The starting design is a nanobody that sits against Inh, a protease inhibitor from Microvirga, using all three of its CDR loops and a little framework.

Target sequence: MTASTRTMGSLLLAAVLLGGTGSPAGAASLSELQGAWVINSAQCSDVFTKRSGRFAFRPGKRNADTSFIINGSRIQGARATCTLASEKQTADGLKAVLDCSSRMMVGALPVTFRTPGPNTIVKFDPDFPDLTATFTRCN

Starting design: QVQLVESGGGLVQAGGSLRLSCAASGFDISYFDMAWYRQAPGKEREWVAAISNDGGRTKYADSVKGRFTISRDNAKNTVYLQMNSLKPEDTAVYYCYVFTLWGYWGQGTQVTVSA

A model of the two together, with the target as the first chain:
């Protein structure tokens, strides 16, 4: 089983940077995306518990791939942990390389995100940008 | 363990039909959009079809519109690709893909369409 075979090929030009004089629409770095995140088809309370403002993964739920927690340079899922290796803001969004590990493997994972608002991450493939995964911040 | 297993590939004559299945284990596909990709020898992997998590939206590459139908049965944790009116240019390894943060690929199933 391969962890990732995605190709980081063509960049989509985002109209956001062509809009000119206002604040950038998307995140410039992972530091702007701190917190707990869940795929938009799931509910935060189904995947996380929260104590004293801190999220943890719910025990006994099949939820490892629906959610993750960004803390500093670390992105933590229920069965894998990644650390930010590099990042660059581009016209299409935030491009990052994550060094990921699980029980069985270690590998680099390139990802590309749009952040249309402070509570939304849209992961997309630059070669097929209409195919996306959308994540919502938990509060 | 996360696993995607494709099946239903094989050798078929042009004009024929095949139905591919992608059985998932280790996670619940009802949360995720899913897709089929294919890769012919010497070519880059290309997207074929995608389906939303609840099945309400589907998209197809222009080369397969009207001939292929993607579907899902979330109760069986399985995604399907019905391929009709097959052409020799549809010959490829077909891969299932799930839209998570990490992205998971199946190992592929060979489809060969003879003239």
């Amino acid at each position: 089983m391969t962890a990732s075979t995605r190709t980081m090929g063509s960049l989509l030009l985002a109209a956001v940077l062509l809009g000119g004089t206002g604040s950038p629409a998307g995140a410039a770095s992972l530091s702007e995306l701190q917190g707990a995140w869940v795929i938009n088809s799931a509910q935060c309370s189904d995947v996380f518990t929260k104590r004293s403002g801190r999220f943890a993964f719910r025990p006994g739920k099949r939820n490892a791939d629906t959610s993750f927690i960004i803390n500093g340079s670390r992105i933590q899922g229920a069965r894998a942990t990644c650390t930010l290796a590099s990042e660059k803001q581009t016209a299409d969004g935030l491009k990052a390389v994550l060094d990921c590990s699980s029980r069985m493997m270690v590998g680099a994972l390139p990802v590309t995100f749009r952040t249309p608002g402070p509570n939304t991450i849209v992961k997309f493939d630059p070669d097929f940008p209409d195919l996306t995964a959308t994540f919502t911040r938990c509060n | 363990q996360v696993q995607l297993v494709e099946s239903g590939g094989g050798l078929v004559q042009a004009g024929g039909s095949l139905r591919l299945s992608c059985a998932a284990s280790g996670f619940d596909i009802s949360y995720f959009d899913m897709a089929w990709y294919r890769q012919a020898p010497g070519k880059e992997r290309e997207w074929v079809a995608a389906i939303s998590n609840d099945g309400g939206r589907t998209k197809y590459a222009d080369s397969v519109k009207g001939r292929f139908t993607i579907s899902r049965d979330n109760a069986k944790n399985t995604v399907y690709l019905q391929m009709n009116s097959l052409k020799p240019e549809d010959t490829a390894v077909y891969y299932c893909y799930v839209f998570t943060l990490w992205g998971y690929w199946g190992q592929g199933t060979q489809v060969t369409v003879s003239a």

Numbering runs sequentially along each chain, not by an antibody scheme. All structures and binding changes here come from computer prediction, with nothing measured in the lab.

In CDR3, Leu101 rests against target Phe68 and Phe113, Trp102 against target Gly77 and Ala80, and Tyr104 against target Asp65. Thr100 and Leu101 make backbone hydrogen bonds to target Lys123. CDR1's Tyr31 and Phe32 cover target Ile39. The binder's Phe99 and Ala50 meet target Leu131, its Trp47 lies on target Phe128, and its Lys59 forms a salt bridge with target Asp130. All substitutions below are in the binder.

## Positions 31, 33 and 97

What comes of changing tyrosine 31 to histidine, aspartate 33 to tyrosine and tyrosine 97 to phenylalanine?

Predicted binding is reduced. The smaller His31 only grazes target Ile39 and leaves Ala42, while Tyr33 does no more than brush target Thr132, and Phe97 has no steady partner. Lost CDR1 packing may outweigh new contacts at the binder's Phe99.

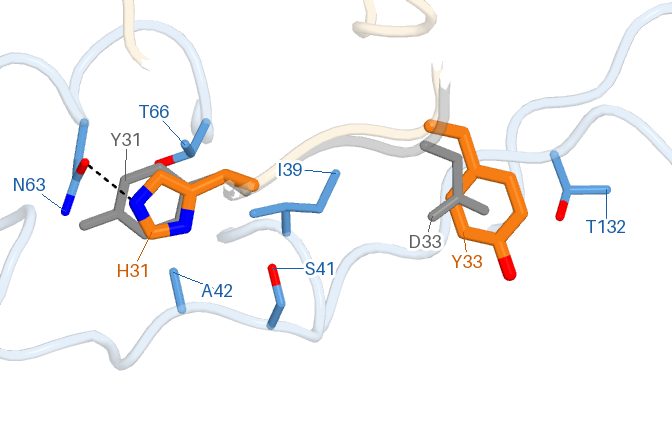
Tyrosine 31 to histidine and aspartate 33 to tyrosine near target Ile39, Ala42 and Thr132, with old side chains gray, new ones orange and target residues blue. Only one of the repeated predictions is pictured each time, with dashes for its possible hydrogen bonds; the text goes by what most predictions agree on, which may be fewer bonds.

## Positions 99 and 101

How does the design fare with phenylalanine 99 to leucine and leucine 101 to asparagine?

It is far less likely to bind, by the model, which cannot place it confidently. Polar asparagine is probably a poor partner for target Phe68 and Phe113, though losing the ring against target Leu131 may also matter.

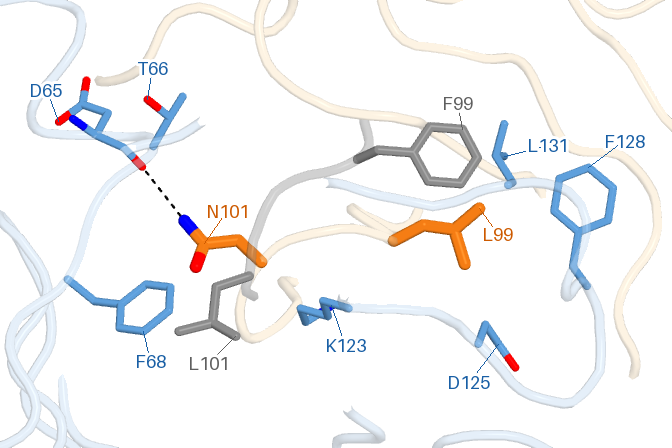
Leucine 101 to asparagine and phenylalanine 99 to leucine near target Phe68 and Leu131.

## Positions 32, 97 and 102

What about phenylalanine 32 to asparagine, tyrosine 97 to tryptophan and tryptophan 102 to asparagine?

This design comes out far behind in the prediction, without a reliable pose. Small amides replace the rings that cover target Ile39, Thr66, Gly77 and Ala80, plausibly sacrificing too much nonpolar surface.

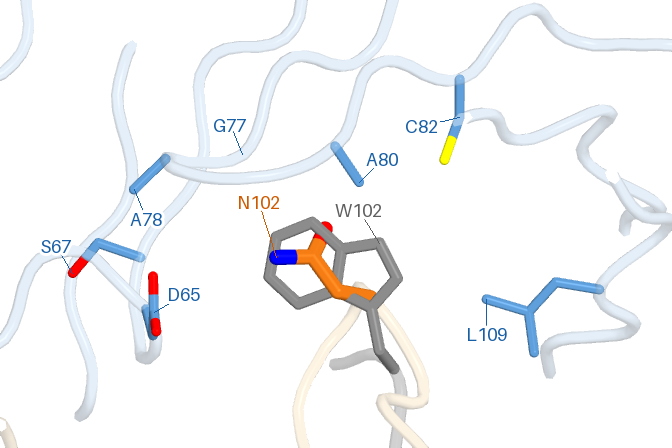
Tryptophan 102 to asparagine near target Gly77, Ala80 and Cys82.

## Positions 31 and 97

Do tyrosine 31 to tryptophan and tyrosine 97 to phenylalanine help?

The design is inferior by the score. Trp31 trades target Ile39 for Asn40 and Ser41, keeping Ala42 and adding a backbone hydrogen bond to Asn40. Phe97 reaches target Leu131. These gains leave the decline unexplained, unless leaving Ile39 is costly.

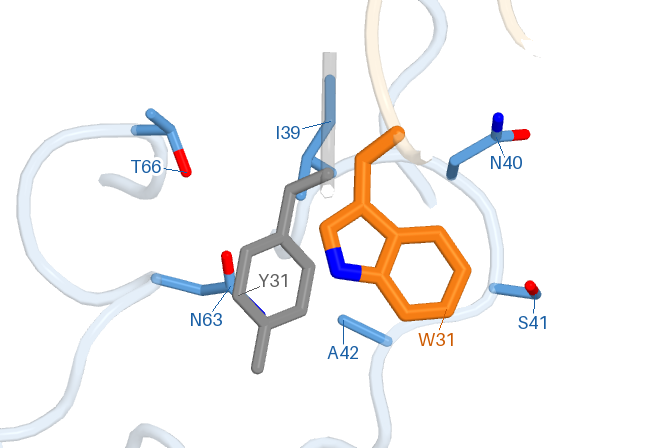
Tyrosine 31 to tryptophan beside target Ile39, Asn40, Ser41 and Ala42.

## Positions 27, 31 and 104

What follows from phenylalanine 27 to aspartate, tyrosine 31 to glutamate and tyrosine 104 to asparagine?

A much weaker binder is expected, and its placement is uncertain. Three rings go at once, including those against target Ile39 and Asp65. Phe27 has no steady target contact but may support its own loop.

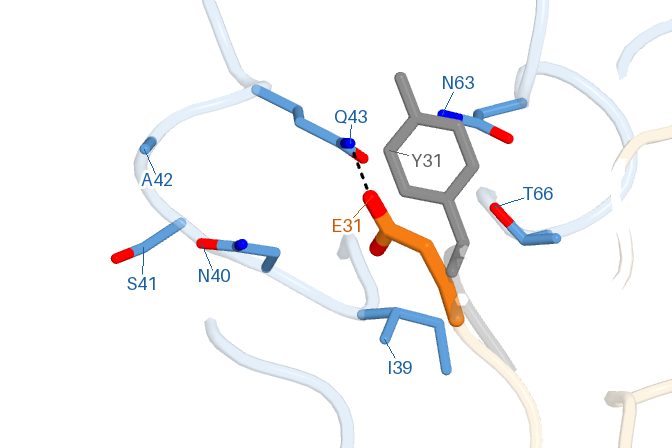
Tyrosine 31 to glutamate near target Ile39, Ala42 and Gln43.

## Positions 31, 99 and 103

Where do tyrosine 31 to proline, phenylalanine 99 to serine and glycine 103 to leucine lead?

The design comes out behind in the prediction, and the pose shifts. Pro31 keeps target Ile39 but not Ala42, and Leu103 skims target Lys123. Ser99 exchanges packing on target Leu131 for a hydrogen bond to Lys123, possibly a poor trade.

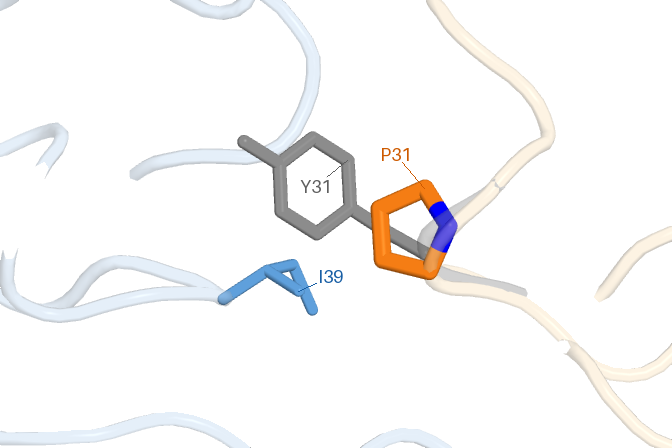
Tyrosine 31 to proline beside target Ile39, with the old binder laid onto the new pose.

## Positions 31 and 32

How does CDR1 take tyrosine 31 to arginine and phenylalanine 32 to tyrosine?

Predicted binding is sharply reduced, and no dependable pose emerges. Both original residues lie on target Ile39, whose hydrocarbon side chain may be ill suited to an added charge and hydroxyl. The starting design remains the running best.

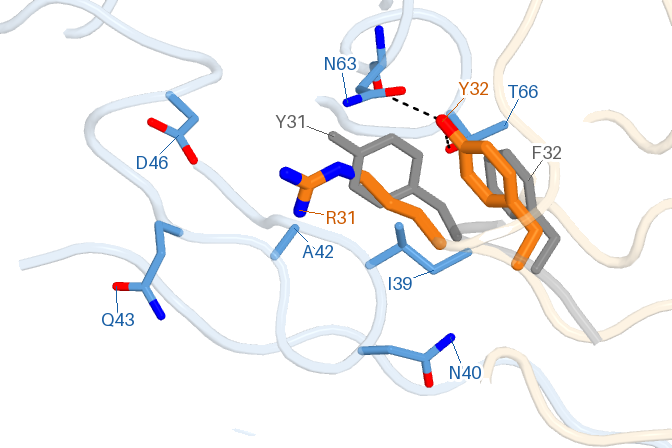
Tyrosine 31 to arginine and phenylalanine 32 to tyrosine near target Ile39 and Thr66.

## Positions 33 and 50

What happens with aspartate 33 to arginine and alanine 50 to leucine?

The design is far inferior by the score. Arg33 hydrogen-bonds to target Thr132, backbone included, but the pose moves and Leu50 loses alanine's contact with target Leu131. The two longer side chains may not fit the original arrangement.

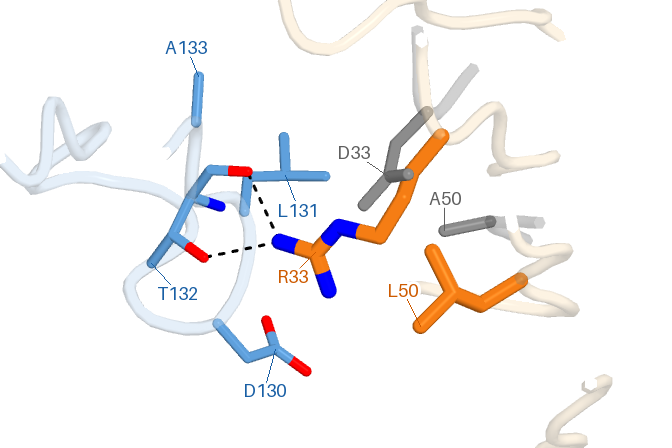
Aspartate 33 to arginine and alanine 50 to leucine near target Leu131 and Thr132.

## Positions 100 and 104

What is the effect of threonine 100 to tyrosine and tyrosine 104 to methionine?

Binding becomes much less likely, by the model, which settles on no clear pose. A bulky ring might crowd the backbone hydrogen bond from position 100 to target Lys123, while methionine removes the flat face resting on target Asp65.

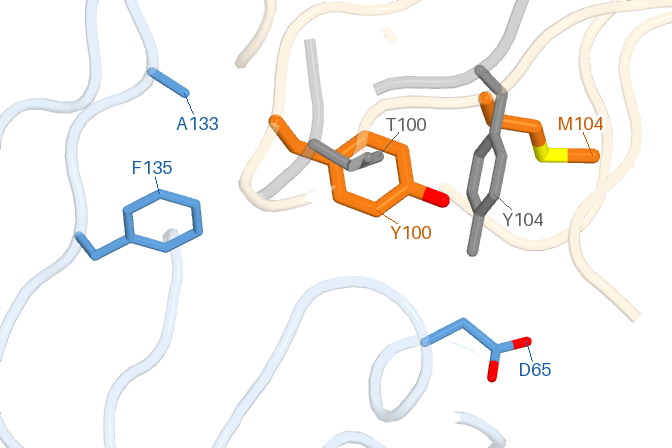
Threonine 100 to tyrosine and tyrosine 104 to methionine near target Asp65, Ala133 and Phe135.

## Position 103

What does glycine 103 to aspartate do alone?

Predicted binding is improved, and this becomes the running best. Glycine has no steady contact, and aspartate only brushes target Leu109 and Lys123. However, the pose shifts, and the binder's Phe99 gains packing on target Lys123, Phe124 and Asp125. The benefit may be indirect, from replacing flexible glycine and reseating the loop.

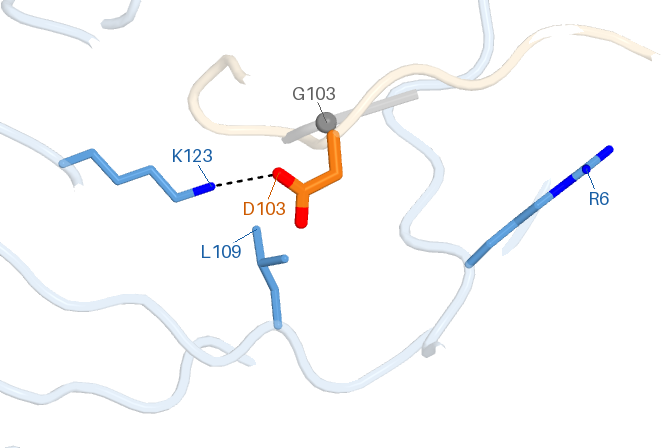
Glycine 103 to aspartate near target Leu109 and Lys123.

## Positions 101 and 103

How do leucine 101 to glycine and aspartate 103 to tyrosine compare?

They leave the design far behind in the prediction, with no trustworthy pose. Glycine offers no side chain to target Phe68 and Phe113. This echoes the design with Asn101, though neither isolates that position.

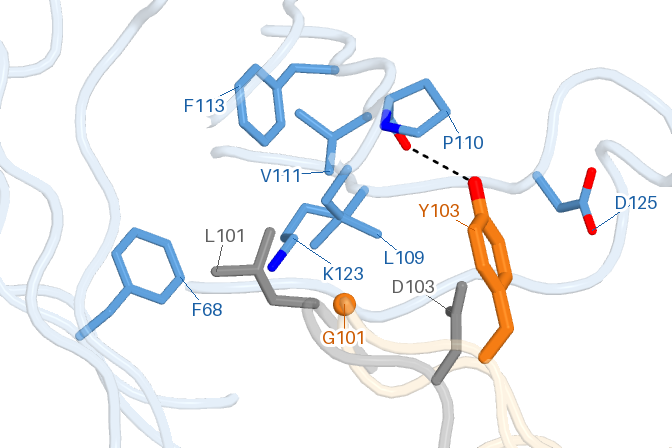
Leucine 101 to glycine and aspartate 103 to tyrosine near target Phe68, Phe113 and Lys123.

## Positions 26, 31 and 99

What results from glycine 26 to asparagine, tyrosine 31 to histidine and phenylalanine 99 to serine?

This is expected to be a weaker binder. Asn26 stays marginal, and His31 preserves packing on target Ile39 and Asn40, so suspicion falls on Ser99. It swaps broad contact with target Lys123 to Asp125, Leu131 and Thr132 for a hydrogen bond to Lys123. The binder's Leu101 also loses its backbone bond there.

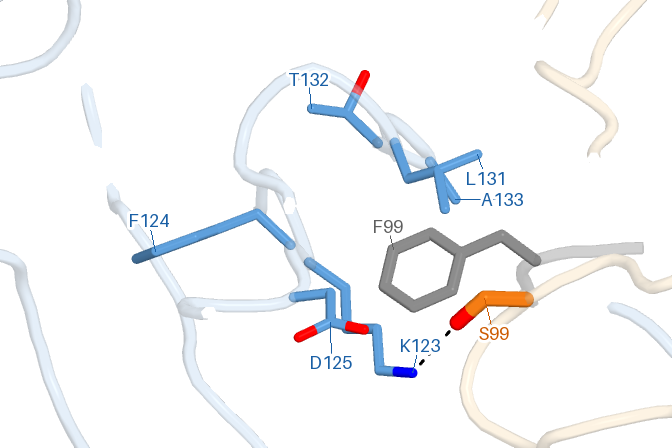
Phenylalanine 99 to serine among target Lys123, Phe124, Asp125 and Leu131.

## Positions 27, 28 and 31

How about phenylalanine 27 to tyrosine, aspartate 28 to glutamate and tyrosine 31 to histidine?

Predicted binding is greatly reduced. Tyr27 retains a backbone hydrogen bond to target Arg62, and Glu28 gains a salt bridge with it, but His31 leaves target Asn40 and scarcely reaches Ile39. That loss hardly explains so large a drop.

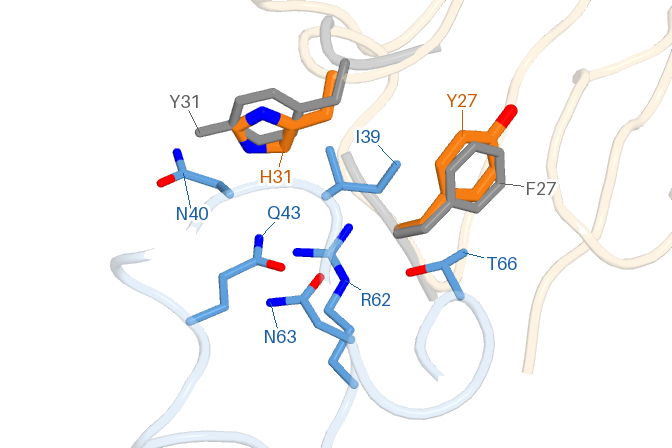
Tyrosine 31 to histidine and phenylalanine 27 to tyrosine near target Ile39, Asn40 and Arg62.

## Positions 31, 100 and 102

What do tyrosine 31 to aspartate, threonine 100 to alanine and tryptophan 102 to phenylalanine bring?

The design is superior by the score, and all three carry forward. Asp31 keeps target Ile39 and exchanges Asn40 for a hydrogen bond to Gln43. Ala100 preserves the bond to target Lys123, which needs only its backbone. Phe102 adds target Ala80 and Cys82 to Gly77, suggesting that the smaller ring fits more snugly. CDR1 also gains contact with target Asn63 and Thr66. No single substitution can take the credit.

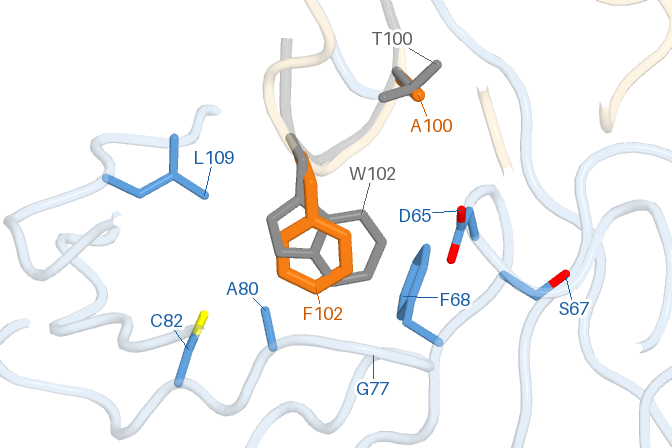
Tryptophan 102 to phenylalanine and threonine 100 to alanine near target Gly77, Ala80 and Cys82.

## Positions 52 and 53

How does CDR2 respond to serine 52 to phenylalanine and asparagine 53 to glutamine?

The design is more likely to bind, by the model, and both join the running best. Neither original residue steadily contacts the target. Phe52 now lies against target Asp130 and Leu131, while Gln53 remains unengaged, so covering that nonpolar leucine is the likelier cause. The binder's Phe102 also reaches target Leu109.

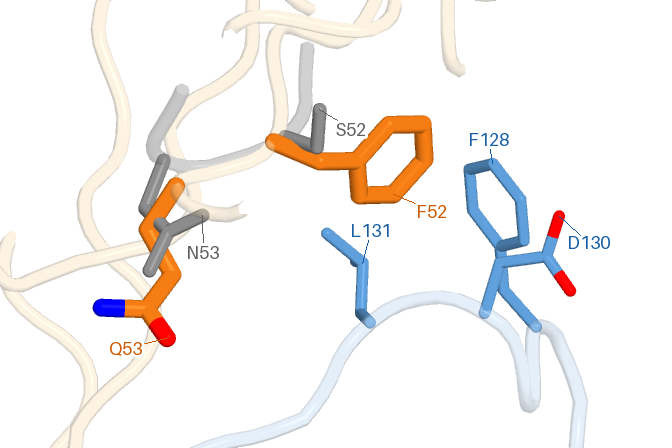
Serine 52 to phenylalanine and asparagine 53 to glutamine near target Asp130 and Leu131.

## Positions 59 and 99

What changes with lysine 59 to asparagine and phenylalanine 99 to tryptophan?

A weaker binder is expected. Short, neutral Asn59 loses both the salt bridge to target Asp130 and the packing on Phe128. Trp99, despite its size, gives up target Thr132 and Ala133. Either loss could account for the decline.

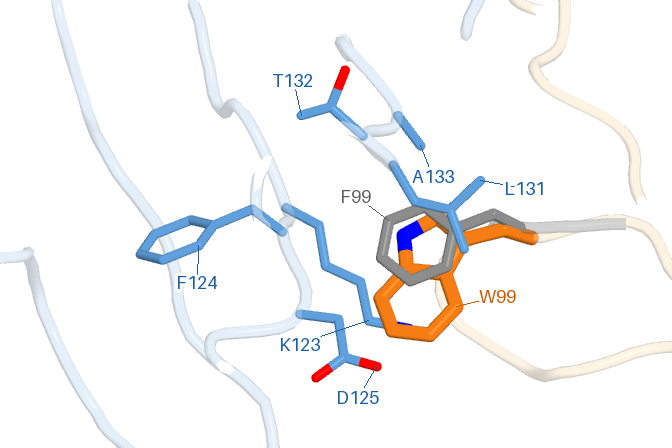
Phenylalanine 99 to tryptophan among target Lys123, Leu131, Thr132 and Ala133.

## Position 103 again

What if the only substitution is aspartate 103 to asparagine?

Predicted binding is essentially unchanged, and Asp103 stays. Asparagine turns a glancing contact with target Lys123 into a hydrogen bond, while the binder's Ala50 and Tyr104 lose packing on target Phe128 and Asp65. Negative charge seems unnecessary here.

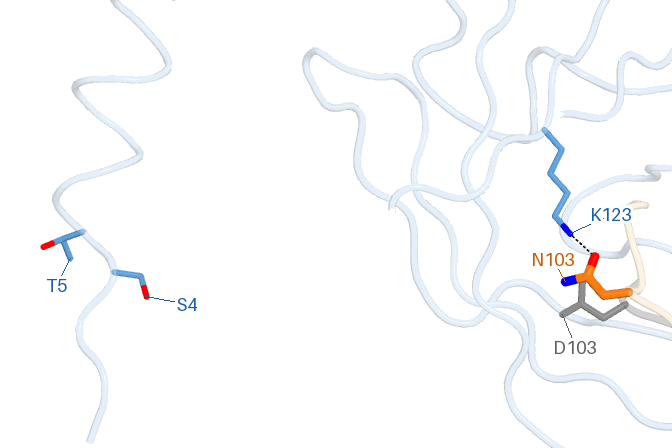
Aspartate 103 to asparagine near target Lys123.

## Positions 31, 52 and 103

What comes of aspartate 31 to tyrosine, phenylalanine 52 to serine and aspartate 103 to asparagine?

The design comes out behind in the prediction. Tyr31 adds packing and a hydrogen bond at target Asn40, but Ser52 abandons target Asp130 and Leu131. The salt bridge from the binder's Asp28 to target Arg62 goes, as does some packing on target Phe128. Since Asn103 alone makes little difference, the two reversions probably bear the cost.

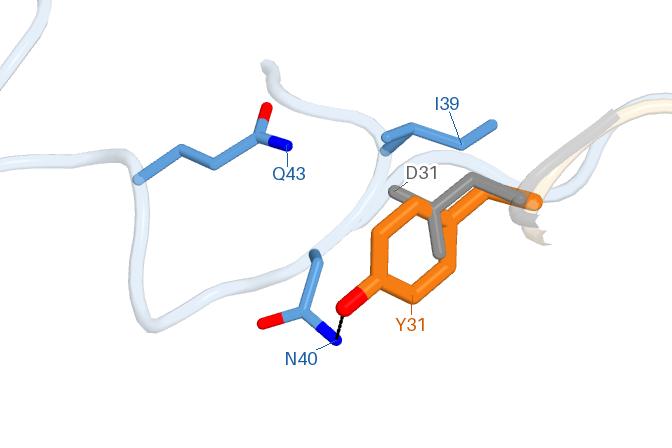
Aspartate 31 to tyrosine beside target Ile39, Asn40 and Gln43.

## What the target wants

The best design overall carries Asp31, Phe52, Gln53, Ala100, Phe102 and Asp103. It is expected to be a far stronger binder than the start, and its interface is confidently modelled.

Final design: QVQLVESGGGLVQAGGSLRLSCAASGFDISDFDMAWYRQAPGKEREWVAAIFQDGGRTKYADSVKGRFTISRDNAKNTVYLQMNSLKPEDTAVYYCYVFALFDYWGQGTQVTVSA

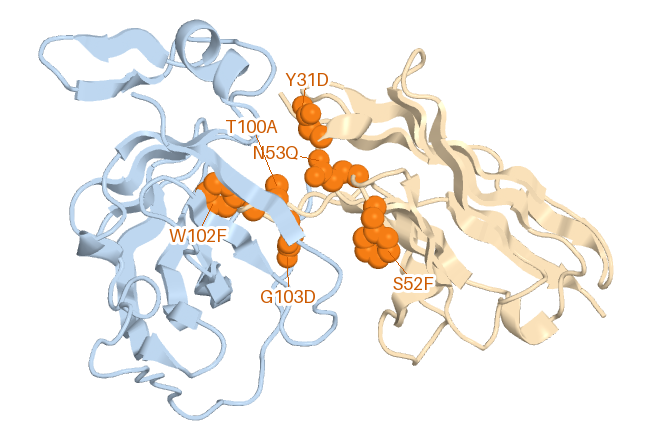
The final complex, with target pale blue, binder pale orange and side chains differing from the start as orange spheres.

The predictions favor a hydrophobic CDR3, although most evidence comes from combined substitutions. Phe99 spans target Lys123 to Asp125 and Leu131 to Ala133, Leu101 meets target Phe68 and Phe113, and Phe102 covers target Gly77, Ala80, Cys82 and Leu109. A small residue suits binder position 100, whose backbone bonds to target Lys123, and aspartate or asparagine suits 103.

Around this core, they favor Phe52 on target Leu131, Lys59 paired with target Asp130, Asp31 and Phe32 at target Ile39, and Tyr104 on target Asp65. They disfavor designs that put small or polar residues at binder positions 99, 101 or 102, or bulky ones at 33, 50 or 100. An extra hydrogen bond or salt bridge seldom appears to repay lost packing.